Mutational analysis of a minibinder against a head-tail adaptor protein

Target sequence: MTIGQMQELVVPEQYVAGGDDGYGNPGPGIWTGVEAWARIQPLKGSETVIAARLSGKQPVVIHLRWTPDLSDMTTAWRVRHADSGVIYDIKSVANMDEKREFLELLAERIT

Starting binder sequence: SPAERADAARLARGRELVRELGAARRAGRDTEAIKRELREVIRAAGPESSEEIIDRLYDLQDEERRRAQ

Modelled complex:
Amino acid sequence: MTIGQMQELVVPEQYVAGGDDGYGNPGPGIWTGVEAWARIQPLKGSETVIAARLSGKQPVVIHLRWTPDLSDMTTAWRVRHADSGVIYDIKSVANMDEKREFLELLAERIT
Amino acid sequence: SPAERADAARLARGRELVRELGAARRAGRDTEAIKRELREVIRAAGPESSEEIIDRLYDLQDEERRRAQ
């Protein structure tokens, strides 16, 4: 896998909770993140069958270049596709600490 | 060949767009048209040209992050 295969513009985002309204009610939070170029591959074959039987959602693998901005990424984050607005829920994050070259996300489309 | 000349033009345009993106961000100008054209150029470019354009985008991001520190 090379950087040239990362042709989709995405935004890995984390949810930042809103502030208190002075009455103990939290205000709406926001999703904030950094732009990144990614490769998005649908899971196919036996991998797709397993994921489909466990979920009614489309599973994908997302590859990103590692950057310090993404070093804290967890499964609580999401990935937004810039062109379509599609949202992916992150199920796992791999290869983050050892090589610092690429991140591999297992994710599911939720929109 | 015509295909080679077309790809060279796409690479040159991609390089120009990355420079424009950096300049627009520093100036606080809107970047949506630049990013839209970048996506189009990258999608149409050959694999080696796409790799160079995307690598330059990440280099720009690295530079911008360093300036913010």
């Amino acid at each position: 896998m090379t950087i040239g295969q990362m042709q989709e513009l995405v935004v890995p985002e984390q949810y930042v909770a809103g502030g208190d309204d002075g009455y103990g009610n939290p205000g709406p939070g926001i999703w904030t993140g950094v732009e990144a170029w990614a490769r998005i591959q649908p899971l196919k074959g036996s991998e797709t069958v397993i994921a489909a039987r466990l979920s009614g959602k489309q599973p994908v693998v997302i590859h990103l270049r590692w950057t310090p901005d993404l070093s804290d990424m967890t499964t609580a984050w999401r990935v937004r596709h810039a062109d379509s607005g599609v949202i992916y829920d992150i199920k796992s994050v791999a290869n983050m600490d050892e090589k610092r070259e690429f991140l591999e996300l297992l994710a599911e489309r939720i929109t | 060949s015509p295909a080679e000349r077309a790809d060279a033009a796409r690479l040159a345009r991609g390089r120009e767009l990355v420079r424009e993106l950096g300049a627009a961000r520093r100036a606080g100008r809107d970047t949506e048209a630049i990013k839209r054209e970048l996506r189009e150029v990258i999608r149409a470019a050959g694999p080696e040209s796409s790799e160079e354009i995307i690598d330059r985008l990440y280099d720009l991001q690295d530079e911008e992050r360093r300036r913010a520190q």

The target was a head-tail adaptor protein from Hyphomicrobiales, or possibly one domain of it. The site centred on target W37, with nonpolar I3 and L9, polar Q7 and acidic E35 and D83 around it. In the 69-residue starting binder, I42 of helix 2 and I54, L57 and Y58 of helix 3 rested against W37. Binder R25 and K35 formed salt bridges with target E35, as did binder R39 with target D83.

All structures and binding effects described here were inferred by computation, not observed experimentally. Each candidate was made from, and compared with, the template, meaning the best design up to that point. Mutations always refer to the binder.

1. R65Q was predicted to bind far more weakly than the starting design. The arginine in helix 3 had lain against target P68, and with a shorter, neutral glutamine the binder could not be placed reliably. That one contact did not readily explain so large a loss.

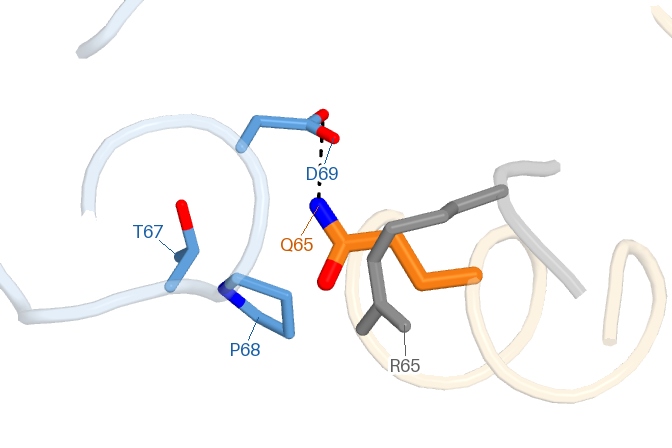
R65Q near target T67, P68 and D69, with the old side chain in gray, the new one in orange and target residues in blue. In every panel, a dashed line is a polar contact in that particular model; the text counts only contacts that most of the models share.

2. A33P+I42V was predicted to bind far more tightly and became the template. Position 33 in helix 2 had no steady target contact before or after. The smaller V42 kept the packing against target Q7 and W37 and added a hydrogen bond from its backbone to Q7. Binder R43 gained a salt bridge to target D83, and binder E51 and Q61 met target I3 and V34, respectively, while binder R39 left W37. Neither mutation could be credited alone.

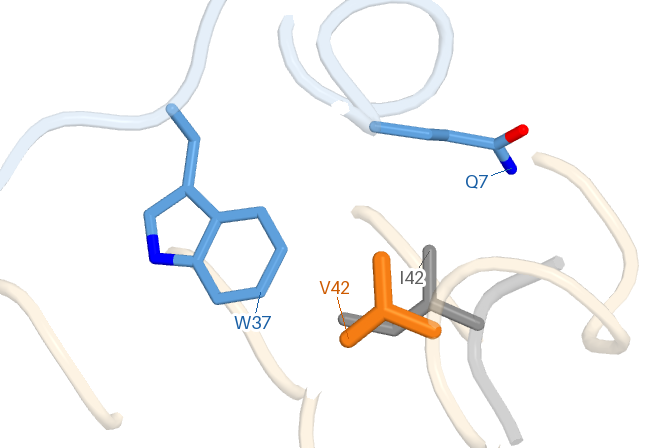
I42V beside target Q7 and W37.

3. With E51M+I54T, predicted binding was much weaker. Both helix 3 residues had touched target I3, and I54 also W37, but the candidate had no dependable pose. A small, polar threonine plausibly suited this nonpolar patch poorly, although the methionine may have shared responsibility.

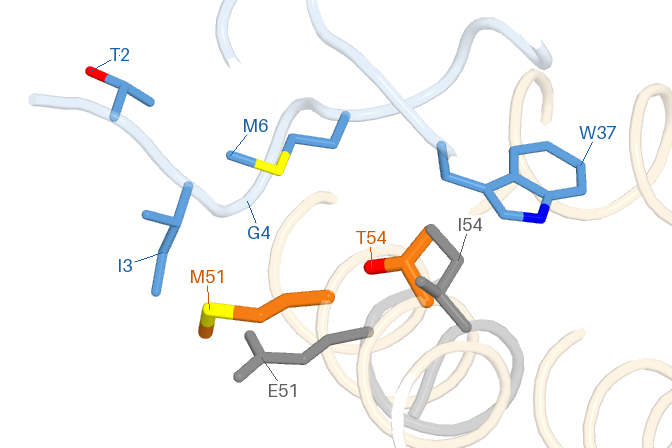
E51M+I54T with target I3, G4, M6 and W37.

4. The R43Q candidate was predicted to bind more weakly. This helix 2 position exchanged its salt bridge with target D83 for a hydrogen bond to the backbone of target Q7. The neutral contact apparently did not make up for the charge pair.

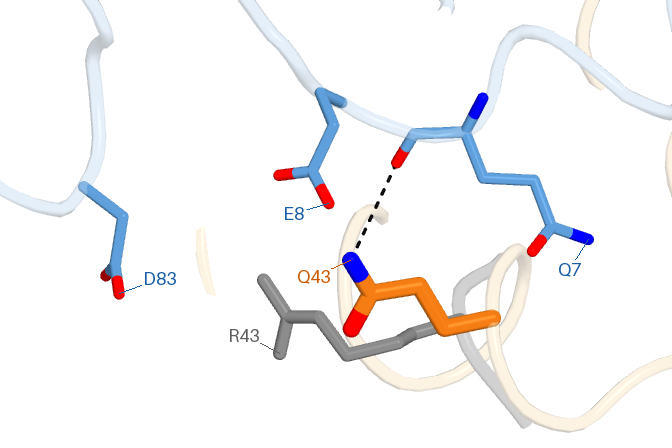
R43Q near target Q7, E8 and D83.

5. I54L tightened predicted binding and was carried forward. Leucine packed against target I3 and W37 as isoleucine had, but binder R39 returned to W37, the backbone of binder A45 hydrogen-bonded to target Q7, and binder S50 bonded to the backbone of target G4. The binder gave up the R25 salt bridge to target E35 and some packing against target D83 and V34. The differently branched side chain may have let the helices seat better.

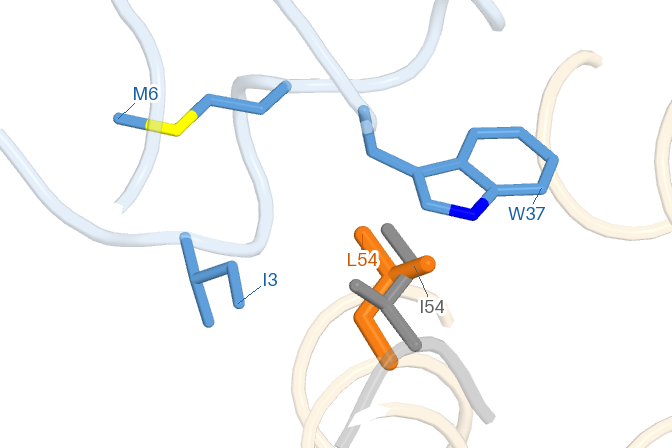
I54L among target I3, M6 and W37.

6. V42L was predicted to bind far more weakly. Leucine kept the backbone hydrogen bond to target Q7 and the contact with W37 but no longer packed against Q7. The new hydrogen bonds of binder A45 and S50 also disappeared, although S50 bonded to Q7 instead and binder R25 regained target E35. Leucine, which branches farther from the backbone than valine, probably fitted this spot less well.

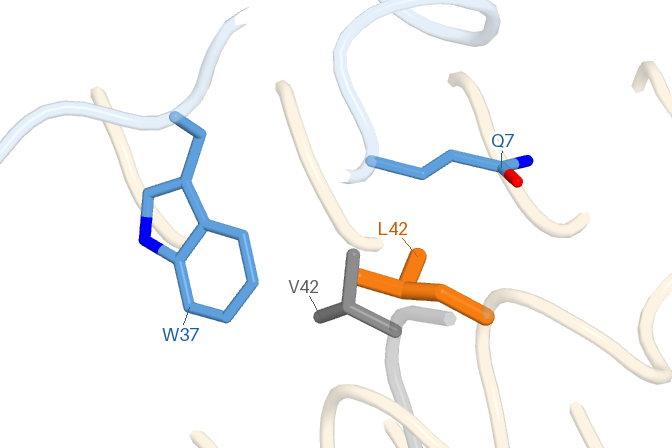
V42L next to target Q7 and W37.

7. For L38H, much weaker binding was predicted. L38 in helix 2 had only grazed target W37, yet the histidine variant yielded no reliable complex. A polar ring may have disturbed the binder's own packing beside the interface.

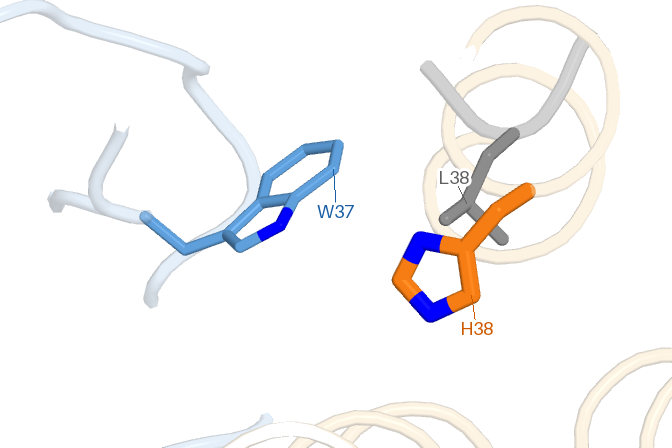
L38H and target W37.

8. L38F was also predicted to bind far more weakly. Phenylalanine did pack against target W37, but binder Y58 lost its own packing there. Together with the histidine result, this suggested that position 38 accommodated a rigid ring poorly.

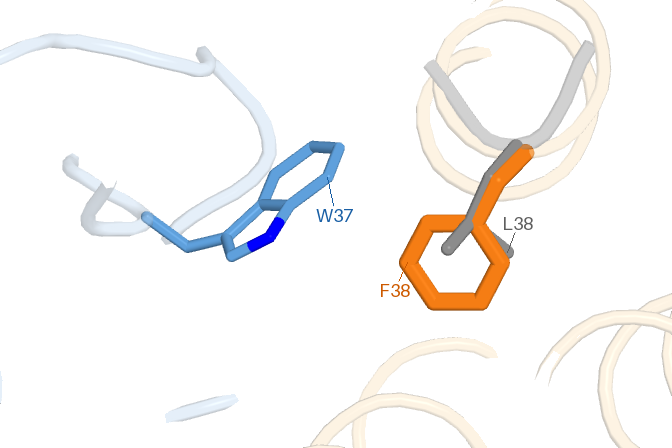
L38F beside target W37.

9. The Q61R candidate was predicted to bind more tightly and became the template. Q61 in helix 3 had by then made only slight contact with target E35, whereas arginine hydrogen-bonded to the E35 backbone. Its reach and positive charge probably suited this acidic edge of the site. Packing between binder E51 and target G4, and between binder R65 and target P68, was lost.

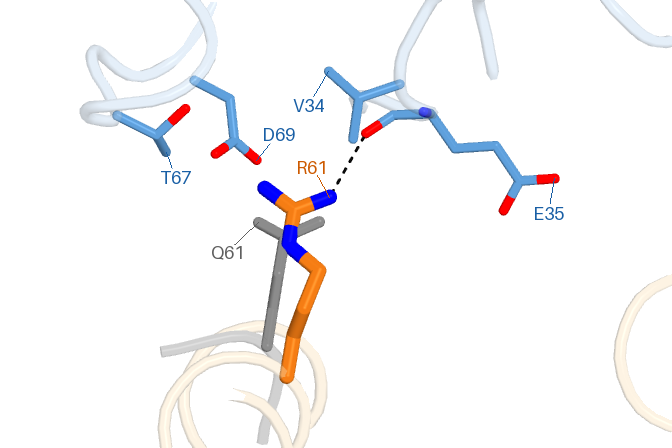
Q61R with target V34, E35, T67 and D69.

10. E51P weakened predicted binding. Proline touched target G4 as well as I3, but the backbones of binder V42 and A45 both lost their hydrogen bonds to target Q7. Gains elsewhere, including the salt bridge from binder R25 to target E35, apparently did not compensate. The constrained proline may have shifted the beginning of helix 3.

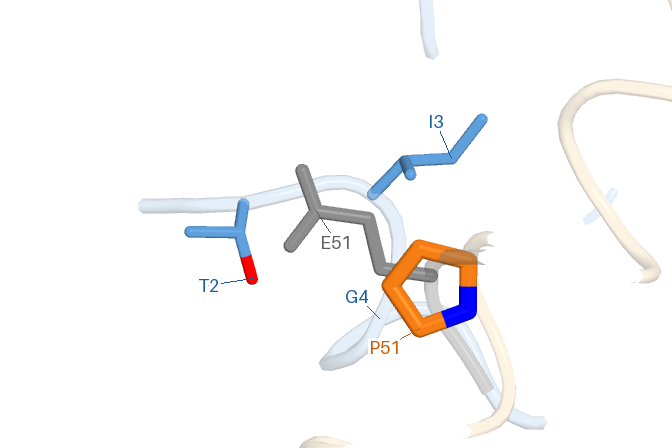
E51P near target T2, I3 and G4.

11. V42I left predicted binding essentially unchanged, and the template kept valine. Isoleucine made the same contacts with target Q7 and W37, so either β-branched residue seemed acceptable. This hinted that A33P had mattered in candidate 2, although the template had since changed.

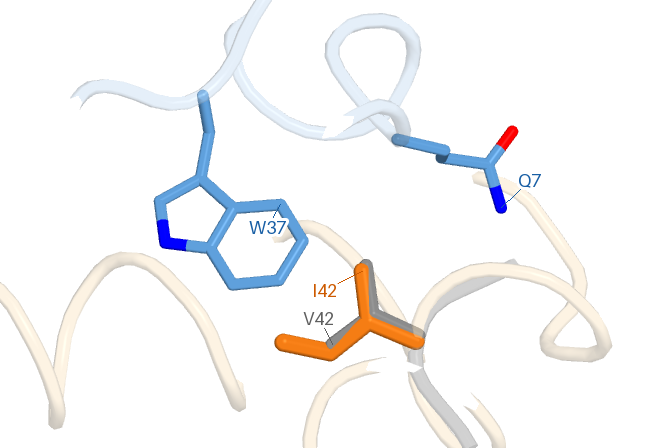
V42I with target Q7 and W37.

12. E51R+D62N was predicted to bind far more weakly. R51 still lay against target I3, and position 62 in helix 3 had no steady contact in either form. Binder D55 gained a salt bridge to target R65, but binder A45 and S50 lost their hydrogen bonds to target Q7 and G4, and binder E32 came near the like-charged target E35. These shifts may explain the loss, but could not be assigned to either mutation.

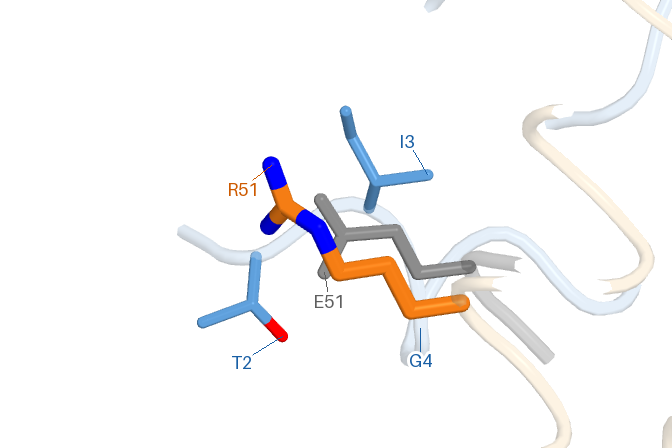
E51R beside target T2, I3 and G4.

13. R39G greatly weakened predicted binding. The helix 2 arginine had packed against target L9 and W37 while pairing with D83, and without it no trustworthy pose emerged. Glycine could fill neither role and may also have destabilized the helix.

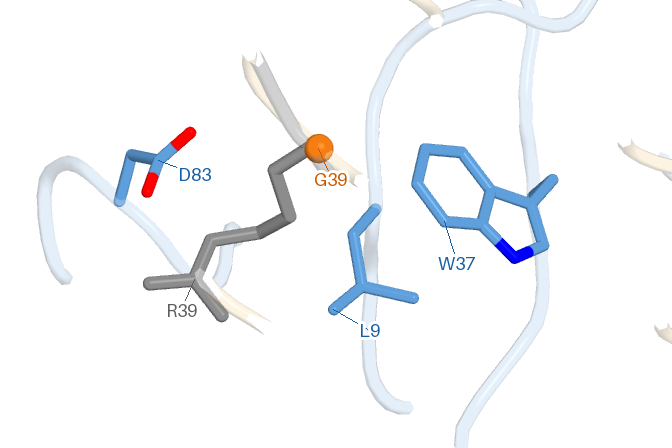
R39G laid onto the template's pose, with target L9, W37 and D83.

14. Weaker binding was predicted for P47M+E51A, and the binder adopted a different pose. In helix 3, P47 had brushed target G4, whereas M47 made no steady contact. A51 left target I3 and only skimmed target V11, E13 and R80. One or both original residues probably helped to position the helix.

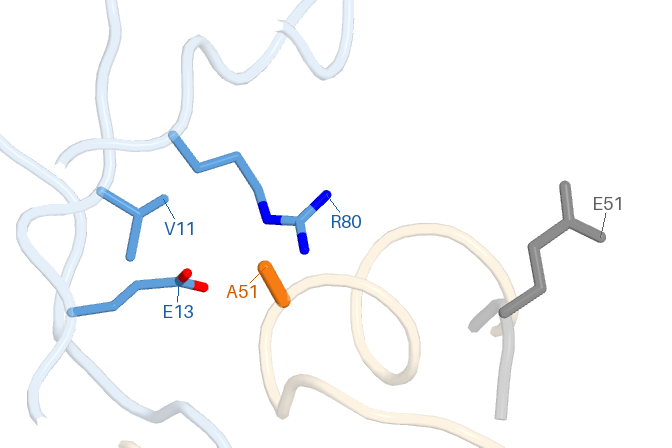
E51A near target V11, E13 and R80, with the old binder laid onto the new pose.

15. L54Y was predicted to bind far more weakly. Leucine had fitted against target I3 and W37, and the tyrosine variant could not be placed with confidence. Its large, hydroxyl-bearing ring was probably too bulky for that space.

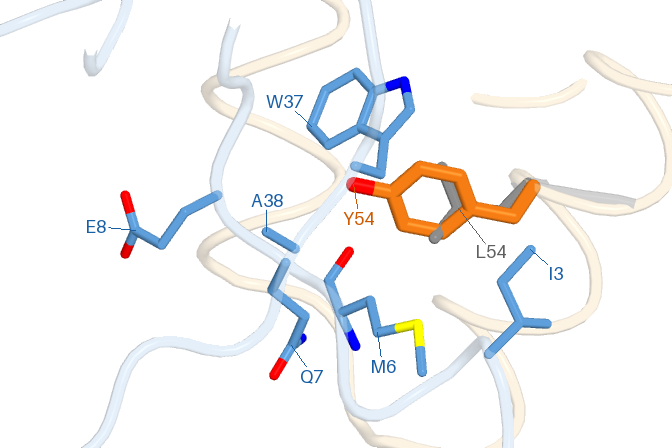
L54Y laid onto the template's pose, with target I3, M6, Q7 and W37.

16. With R43E, predicted binding fell sharply. Arginine had formed salt bridges with target E8 and D83, and the charge reversal left no credible pose. Repulsion was the likely cause, consistent with the milder loss for neutral glutamine.

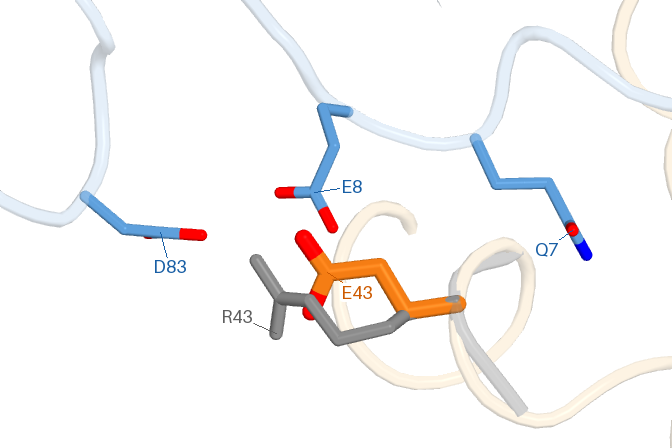
R43E laid onto the template's pose, with target Q7, E8 and D83.

17. The A45R+E51L candidate was predicted to bind much more weakly. A45, in the loop between helices 2 and 3, had bonded through its backbone to target Q7, and E51 had contacted target I3. No reliable complex was obtained, so crowding of the loop could not be distinguished from an effect of replacing the glutamate.

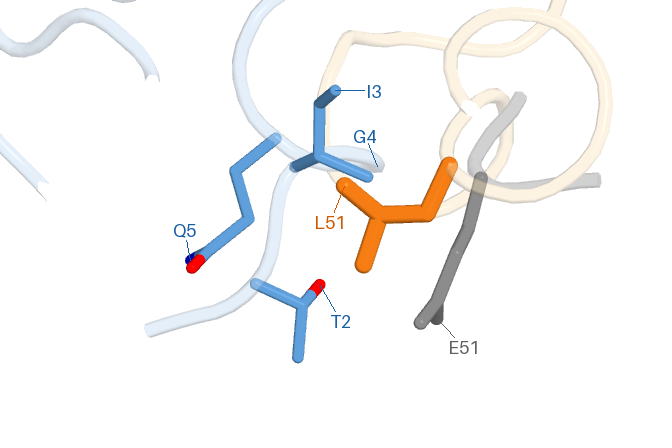
E51L laid onto the template's pose, with target T2, I3, G4 and Q5.

18. R65N was predicted to bind about as tightly as the template and was not adopted. Binder R65 had formed a salt bridge with target D69, whereas asparagine made no steady contact. The bridge thus appeared dispensable here, and the contacts did not explain why glutamine had been so costly in the starting design.

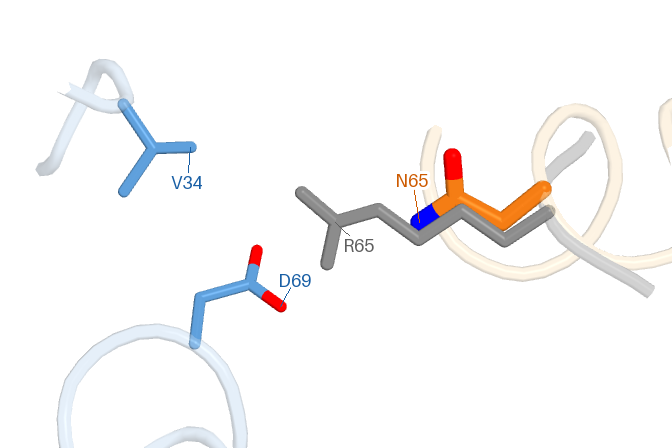
R65N near target V34 and D69.

The best design was candidate 9, which carried A33P+I42V+I54L+Q61R. It was predicted to bind far more tightly than the starting design, with a confidently modelled interface.

Final binder sequence: SPAERADAARLARGRELVRELGAARRAGRDTEPIKRELREVVRAAGPESSEEILDRLYDLRDEERRRAQ

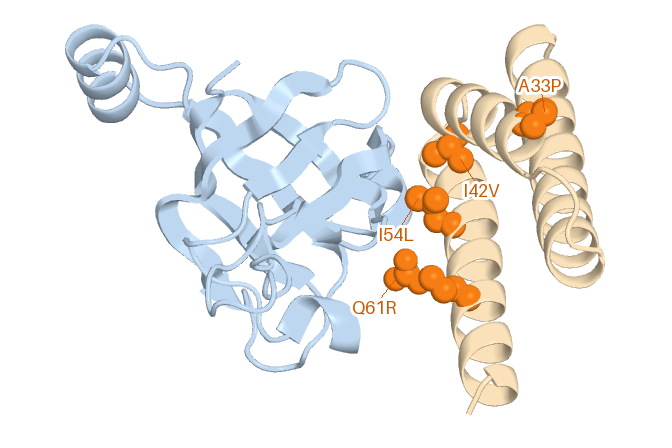
The final complex, with the target in pale blue, the binder in pale orange and the side chains of A33P+I42V+I54L+Q61R as orange spheres.

Overall, the predictions favored a closely fitted nonpolar patch over target W37 and I3, formed by binder positions 42, 54, 57 and 58. Valine or isoleucine suited position 42, and leucine suited 54 and the nearby 38; L57 and Y58 were never varied. Around this patch, they favored arginine at 39 and 43, facing target D83 and E8, and at 61, reaching the backbone of target E35. Hydrogen bonds from binder V42, A45 and S50 to target Q7 and G4 appeared worth preserving.

The predictions disfavored rings at binder position 38, leucine at 42, tyrosine at 54, glycine at 39 and removal or reversal of the charge at 43. Every candidate that replaced E51 was predicted to bind more weakly, although only proline was tested alone, and the evidence at position 65 was mixed.